The target was a DH domain-containing protein from Agaricomycetes fungi, and the sequence used may represent just one of its domains.

Target sequence: MVHRPTDSRLLSSLLSHEKDYIKALTDVLNASLSSRASLSAFAAASPPPLSSLILSIASSLAPVDDALQRYALAVEEWREMLTQIKILEDSVANTLRDREILYGFF

The site was a largely helical surface, met by a minibinder of 70 residues arranged in two helices.

Starting binder sequence: MSEAAKKMIAALEGAIAGDSGLAQYSANKIDEIGEDGEELKEERKLYKQIYAKLMKIIKRAKEVIKVLKS

The two are predicted to dock like this:
Amino acid sequence: MVHRPTDSRLLSSLLSHEKDYIKALTDVLNASLSSRASLSAFAAASPPPLSSLILSIASSLAPVDDALQRYALAVEEWREMLTQIKILEDSVANTLRDREILYGFF
Amino acid sequence: MSEAAKKMIAALEGAIAGDSGLAQYSANKIDEIGEDGEELKEERKLYKQIYAKLMKIIKRAKEVIKVLKS
């Protein structure tokens, strides 16, 4: 039976990168929400035809944000699975270390 | 199509390519473990779950690309 420490380091690196990726996706979604709210407020203070143009731009972003949110949720579900895998791998490593202490020197 | 949309499509296509590679690796592990791996049943189930999550990510990424191109 061979423990593969490089696999453990690769999993930890993947989790870190997926965490950063999810944060970036969340930041984009939050910025888009803020931008769309600002556009709607500016349109409310603007006369036609500018108000209509601005509202059209804001509404065109809604389908993009909806699709991106569903994508971000799928990525988050994947990261949660990777976290469960890491917990299991850490548990196996701890068990092997405990056996080494019990049966090893002392 | 806006420059921002083009950049987002390119990033999503890169993610699809990477996730497709991981999905293929997972499918290969499922086939490698095989149907009669009773002691490896939980490992095979885990790779099936990994494959399913990756395929969902790929599907959602393609949906974003479709909206961006519409």

At the start, the binder's second helix lay along a nonpolar strip formed by target P63, V64, A67, Y71, A74, V75, W78, M81 and I85, with the target's charged R70 and E77 alongside. All structures and outcomes described here were computed, and none was measured in an experiment. Each round compared a single mutation with the parent, the best design up to that point.

In round 1, A to I at position 61 made the binder less likely to bind, by the model. The alanine had rested against target Y71, whereas the isoleucine variant could not be placed reliably on the target. A branched side chain probably needed more room than this spot offered, and alanine was retained.

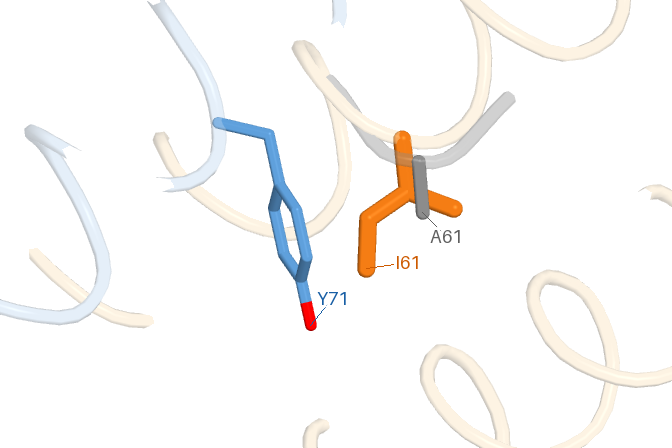
A to I at position 61 beside target Y71, with the old side chain in gray, the new one in orange and the target in blue. Here and below, any dashes link polar atoms that lie close in one sampled model; the description keeps to bonds found in a majority of the models.

Round 2 tried E to L at position 43, and the model rated binding far more likely. The glutamate had no stable partner, but leucine packed against target L88 and E89. The binder's first helix also engaged, with L22 meeting target L14 and W78, and Y25 forming a hydrogen bond to target D7. Replacing a carboxylate near the acidic E89 with a hydrocarbon plausibly let both helices settle against the surface. This variant became the parent.

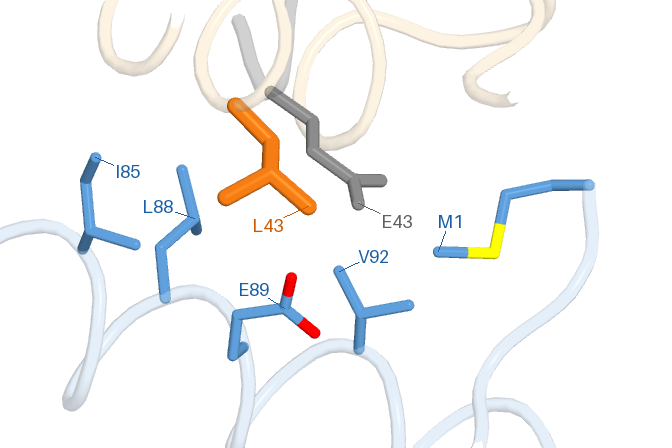
E to L at position 43, with the old binder laid onto the new pose, among target M1, I85, L88, E89 and V92.

With L to W at position 40, round 3 lowered the predicted likelihood of binding. Tryptophan kept the leucine's contacts with target M1 and V92 and reached target L96 as well. However, binder Y25 left target L10, and binder K29 lost its salt bridge to target E89. The large ring may have gained local contact by displacing the first helix, and it was not kept.

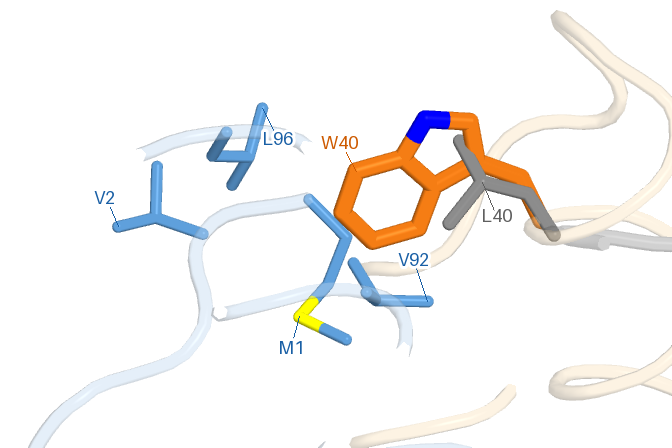
L to W at position 40, near target M1, V2, V92 and L96.

Round 4, I to V at position 33, left the design far less likely to bind in the model. Isoleucine had only grazed target M1, and valine made no lasting contact. Binder Y25 lost its packing against target L10, and the salt bridge from binder E32 to target R4 disappeared. The effect may have been indirect, since valine is less favorable in a helix and could have altered how the first helix sat. The parent stood.

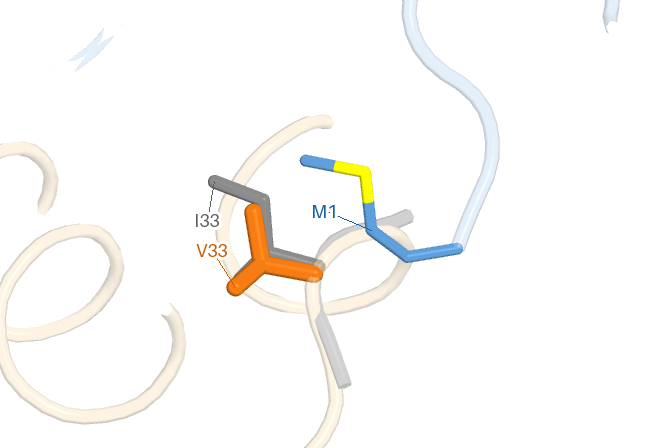
I to V at position 33, beside target M1.

Binding was predicted to be less likely after V to F at position 67 in round 5. Phenylalanine touched target P63 and V64, as valine had, and added target A67, while binder K56 lost its salt bridge to target E77. Extra bulk near the end of the helix may have shifted contacts farther along it. Valine stayed.

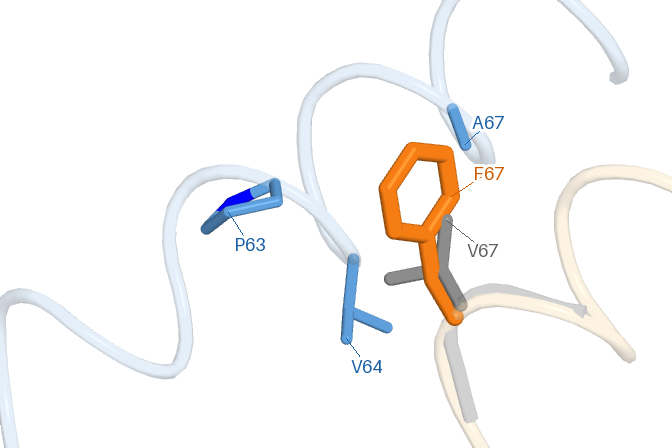
V to F at position 67, with target P63, V64 and A67.

Round 6 introduced R to E at position 60, which made binding more likely, by the model. The arginine had packed against target R70 and Y71, placing two positive charges close together. Glutamate preserved both contacts and formed a salt bridge with R70. Turning repulsion into attraction was the likely source of the gain, and E60 joined L43 in the parent.

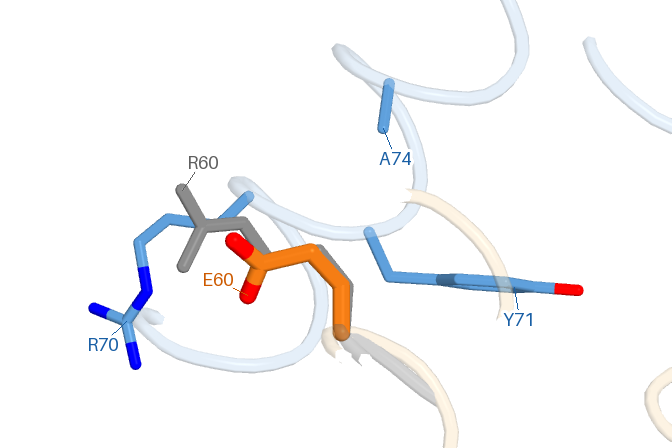
R to E at position 60, with target R70, Y71 and A74.

In round 7, the model judged the variant with A to T at position 61 far less likely to bind. Alanine's contact with target Y71 gave way to an uncertain placement of the binder. Threonine is smaller and more polar than isoleucine, but both branch close to the backbone, so crowding could account for both results. The mutation was dropped.

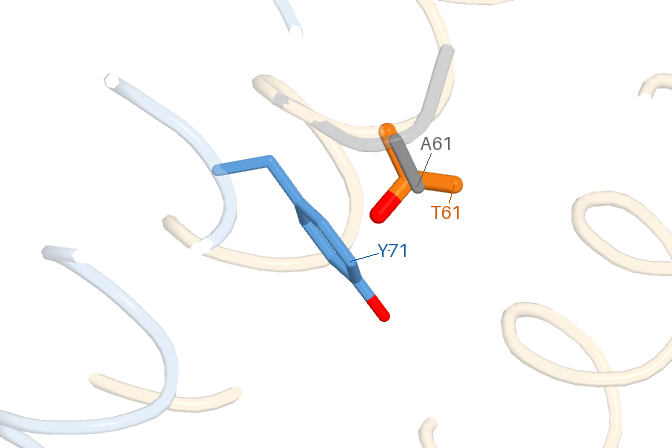
A to T at position 61, beside target Y71.

E to F at position 39, in round 8, sharply reduced the modelled likelihood of binding. The glutamate had packed against target L88 and V92 and made a hydrogen bond to target S91. Phenylalanine kept the packing without the bond, and binder L46 gained contact with L88. These small changes did not clearly explain so large a fall. The parent kept its glutamate.

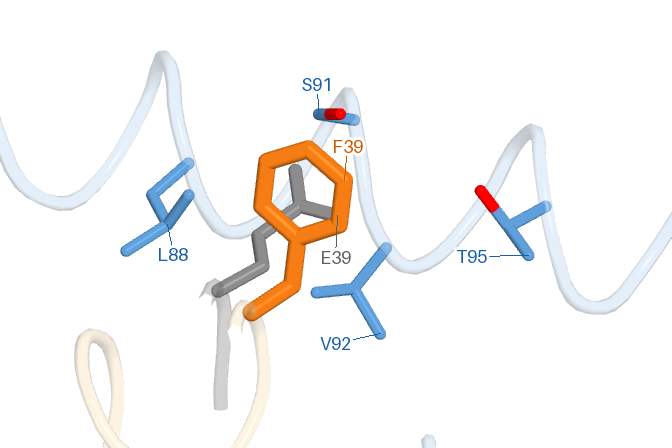
E to F at position 39, facing target L88, S91, V92 and T95.

Round 9 tested L to F at position 68, and the model found binding less likely. Both side chains touched only target V64, so the larger ring found no new partner. The contacts offered no further explanation, and leucine remained.

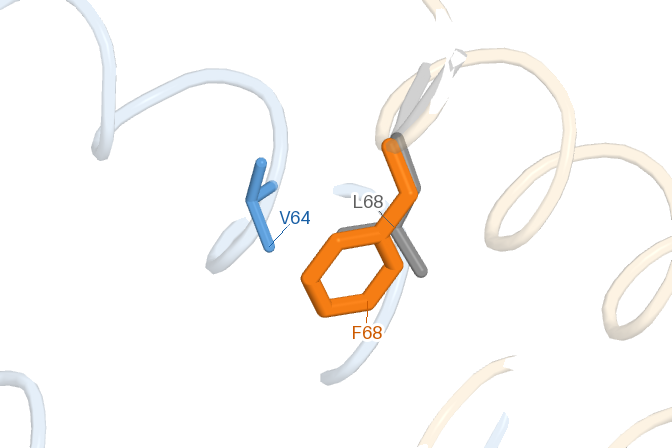
L to F at position 68, beside target V64.

After I to L at position 57 in round 10, the design was far less likely to bind, by the model. Both isomers contacted target Y71, A74, V75 and W78. Elsewhere, binder L46 gained target L88, but binder Y25 parted from target L10, and binder K29 from target R4 and E89. This hydrophobic patch seemed sensitive to shape, with the shift of one methyl branch perhaps enough to tilt the binder. Isoleucine was retained.

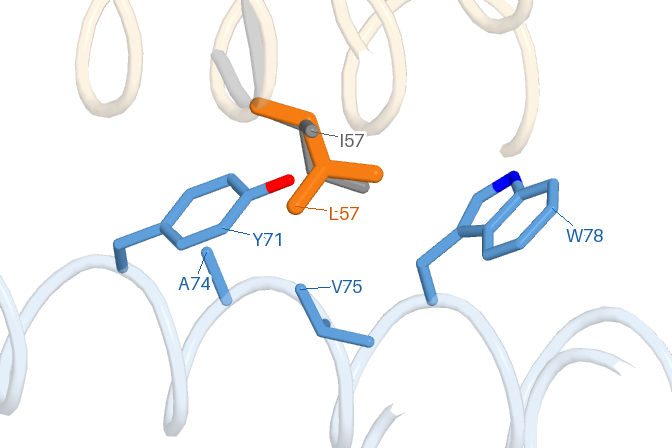
I to L at position 57, among target Y71, A74, V75 and W78.

Round 11 brought K to V at position 53 and a large drop in the predicted chance of binding. Lysine had done two jobs, laying its hydrocarbon stem against target W78 and M81 while its charged tip paired with target E77. Valine touched all three residues but could not form the salt bridge, a loss that probably contributed to the result. The parent was unchanged.

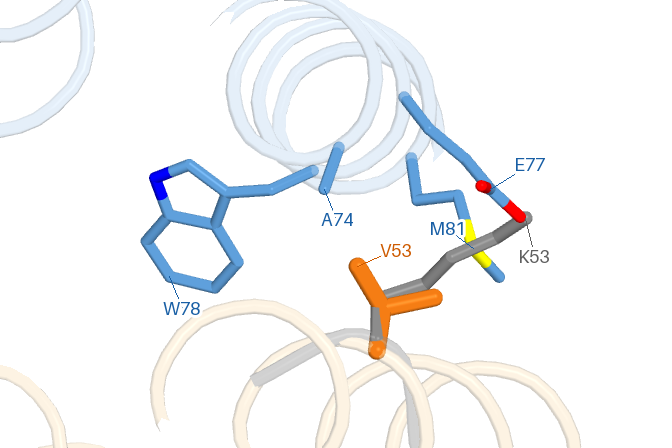
K to V at position 53, with target A74, E77, W78 and M81.

In round 12, E to L at position 39 left the design about as likely to bind as its parent, by the model. Leucine packed against target L88 and V92 without the hydrogen bond to target S91, and binder Y47 lost contact with target E89. The bond thus appeared dispensable, and its loss alone could not explain the phenylalanine result. The mutation was not carried forward.

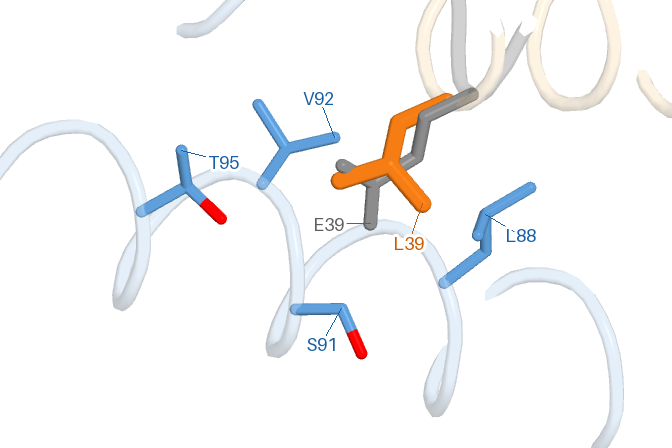
E to L at position 39, facing target L88, S91, V92 and T95.

Round 13, E to Y at position 39, also made little difference to the predicted likelihood of binding. Tyrosine touched only target V92, giving up L88 and S91, while binder L46 picked up L88. Since this ring was tolerated, aromatic bulk could not by itself explain why phenylalanine had fared so badly. Glutamate again stayed.

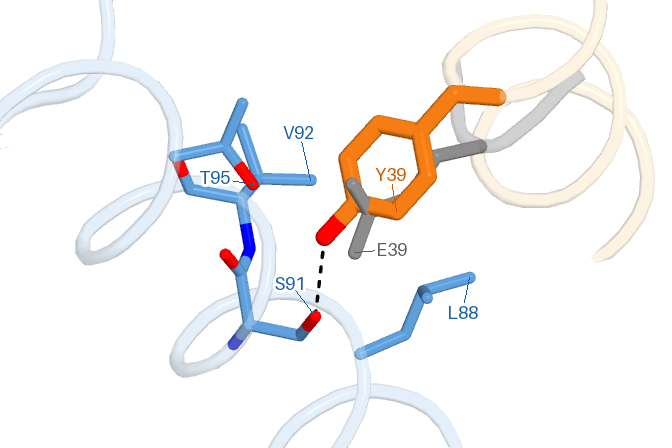
E to Y at position 39, facing target L88, S91, V92 and T95.

The model rated binding far less likely with L to F at position 43 in round 14. Leucine had fitted against target L88 and E89, but phenylalanine yielded no dependable arrangement of the complex. Together with the earlier glutamate, this suggested that the position needed a side chain that was both nonpolar and moderate in size. Leucine was kept.

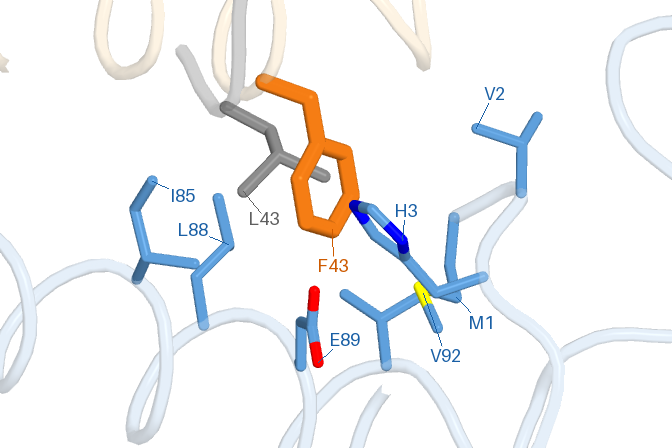
L to F at position 43, near target M1, I85, L88, E89 and V92.

K to R at position 29, in round 15, left the modelled chance of binding essentially level. Lysine had formed salt bridges with target D7 and E89 while lying near the positive target R4. Arginine kept only the bridge to E89. Losing one attraction and one repulsion may have roughly balanced out, and lysine remained in the parent.

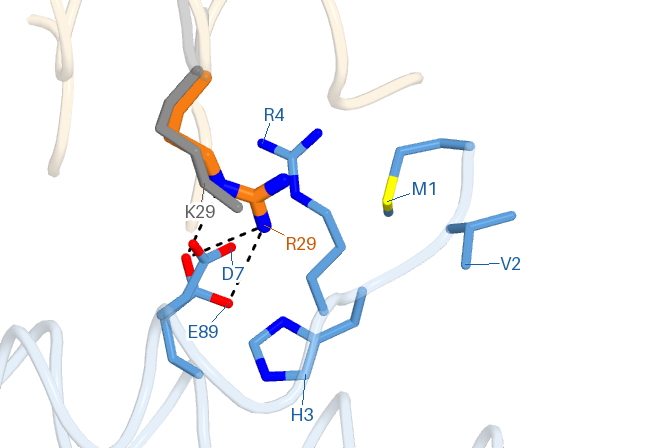
K to R at position 29, near target R4, D7 and E89.

In round 16, D to Y at position 19 gave a design that was more likely to bind, by the model. Aspartate had made no consistent contact with the target. Tyrosine packed against target E18 and W78 and formed a hydrogen bond to E18. Its ring and hydroxyl apparently suited this mixed aromatic and acidic surface better than a short, negative side chain did. Y19 was carried forward with L43 and E60.

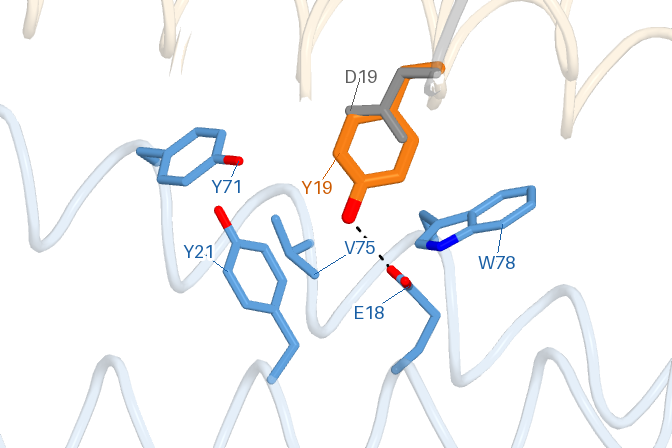
D to Y at position 19, with target E18, Y21, Y71, V75 and W78.

Round 17 tried A to W at position 61, and binding was predicted to be far less likely. Where alanine had sat against target Y71, tryptophan left the binder without a well-defined position on the target. All three larger residues tried here had done the same, which pointed to a tight limit on space. Alanine stayed.

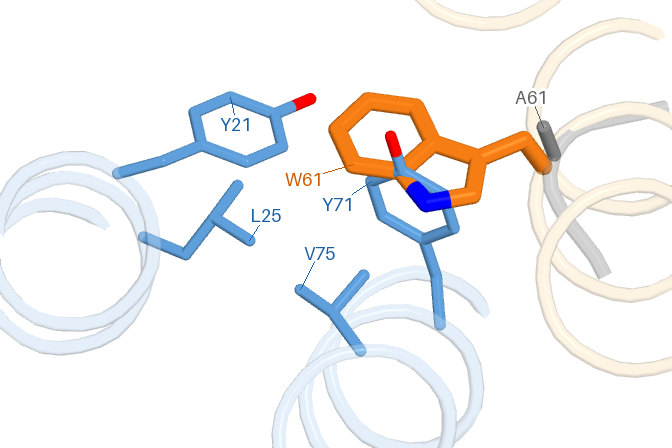
A to W at position 61, with the variant laid onto the parent's pose, near target Y21, L25, Y71 and V75.

With I to Y at position 33 in round 18, the model found binding about as likely as before. Isoleucine's packing against target M1 was exchanged for hydrogen bonds to target H3 and E89. Meanwhile, binder E39 lost a hydrogen bond to target T95, and binder L46 lost contact with target Q84. The gains and losses may have cancelled, and the mutation was not adopted.

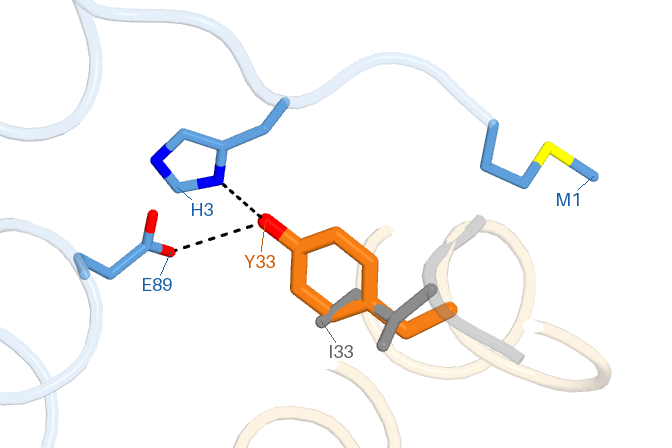
I to Y at position 33, with target M1, H3 and E89.

Round 19, V to I at position 64, scarcely moved the predicted likelihood of binding. Isoleucine kept the valine's contacts with target A67 and L68 and extended to target Y71. There seemed to be room for the extra carbon but little benefit from it, so valine remained.

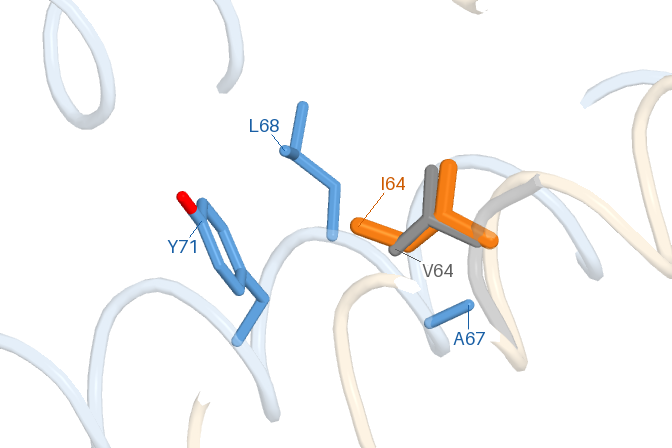
V to I at position 64, with target A67, L68 and Y71.

The best design overall was the variant from round 16, combining D to Y at position 19, E to L at position 43 and R to E at position 60. By the model, it was far more likely to bind than the starting design, and its interface was predicted with confidence.

Final binder sequence: MSEAAKKMIAALEGAIAGYSGLAQYSANKIDEIGEDGEELKELRKLYKQIYAKLMKIIKEAKEVIKVLKS

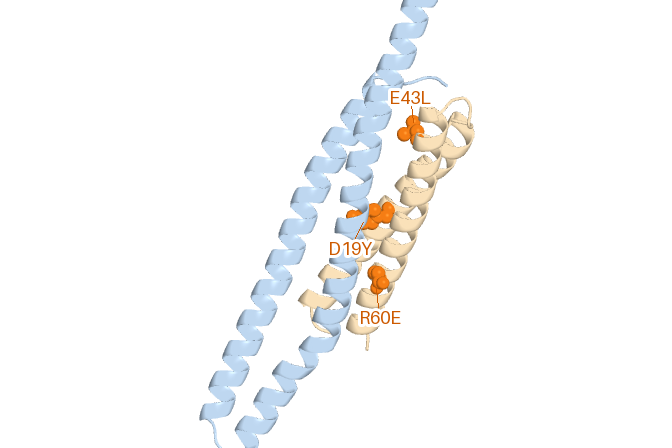
The whole final complex, with the target in pale blue, the binder in pale orange and the side chains that differ from the start as orange spheres.

For this target, the predictions favored a helix with closely fitted nonpolar side chains: leucine at binder position 43 against target L88 and E89, isoleucine at 57 against the patch from target Y71 to W78, and alanine at 61 against Y71. Binder L46, I50 and L54 filled out that face, though they were never varied, and aliphatic residues at binder positions 64, 67 and 68 extended it. Along the edge, the model preferred complementary charges, with glutamate at 60 opposite target R70 and lysine at 53 opposite target E77. On the first helix it favored tyrosine at 19, which reached target E18 and joined binder L22 against target W78.

The predictions argued against enlarging binder A61, placing large rings at positions 40, 43, 67 or 68, and setting like charges face to face. Binder positions 29, 33, 39 and 64 accepted some substitutions without gain, although valine at 33 and phenylalanine at 39 were strongly disfavored. So was leucine at 57, where the model appeared to require a particular shape as well as a nonpolar side chain.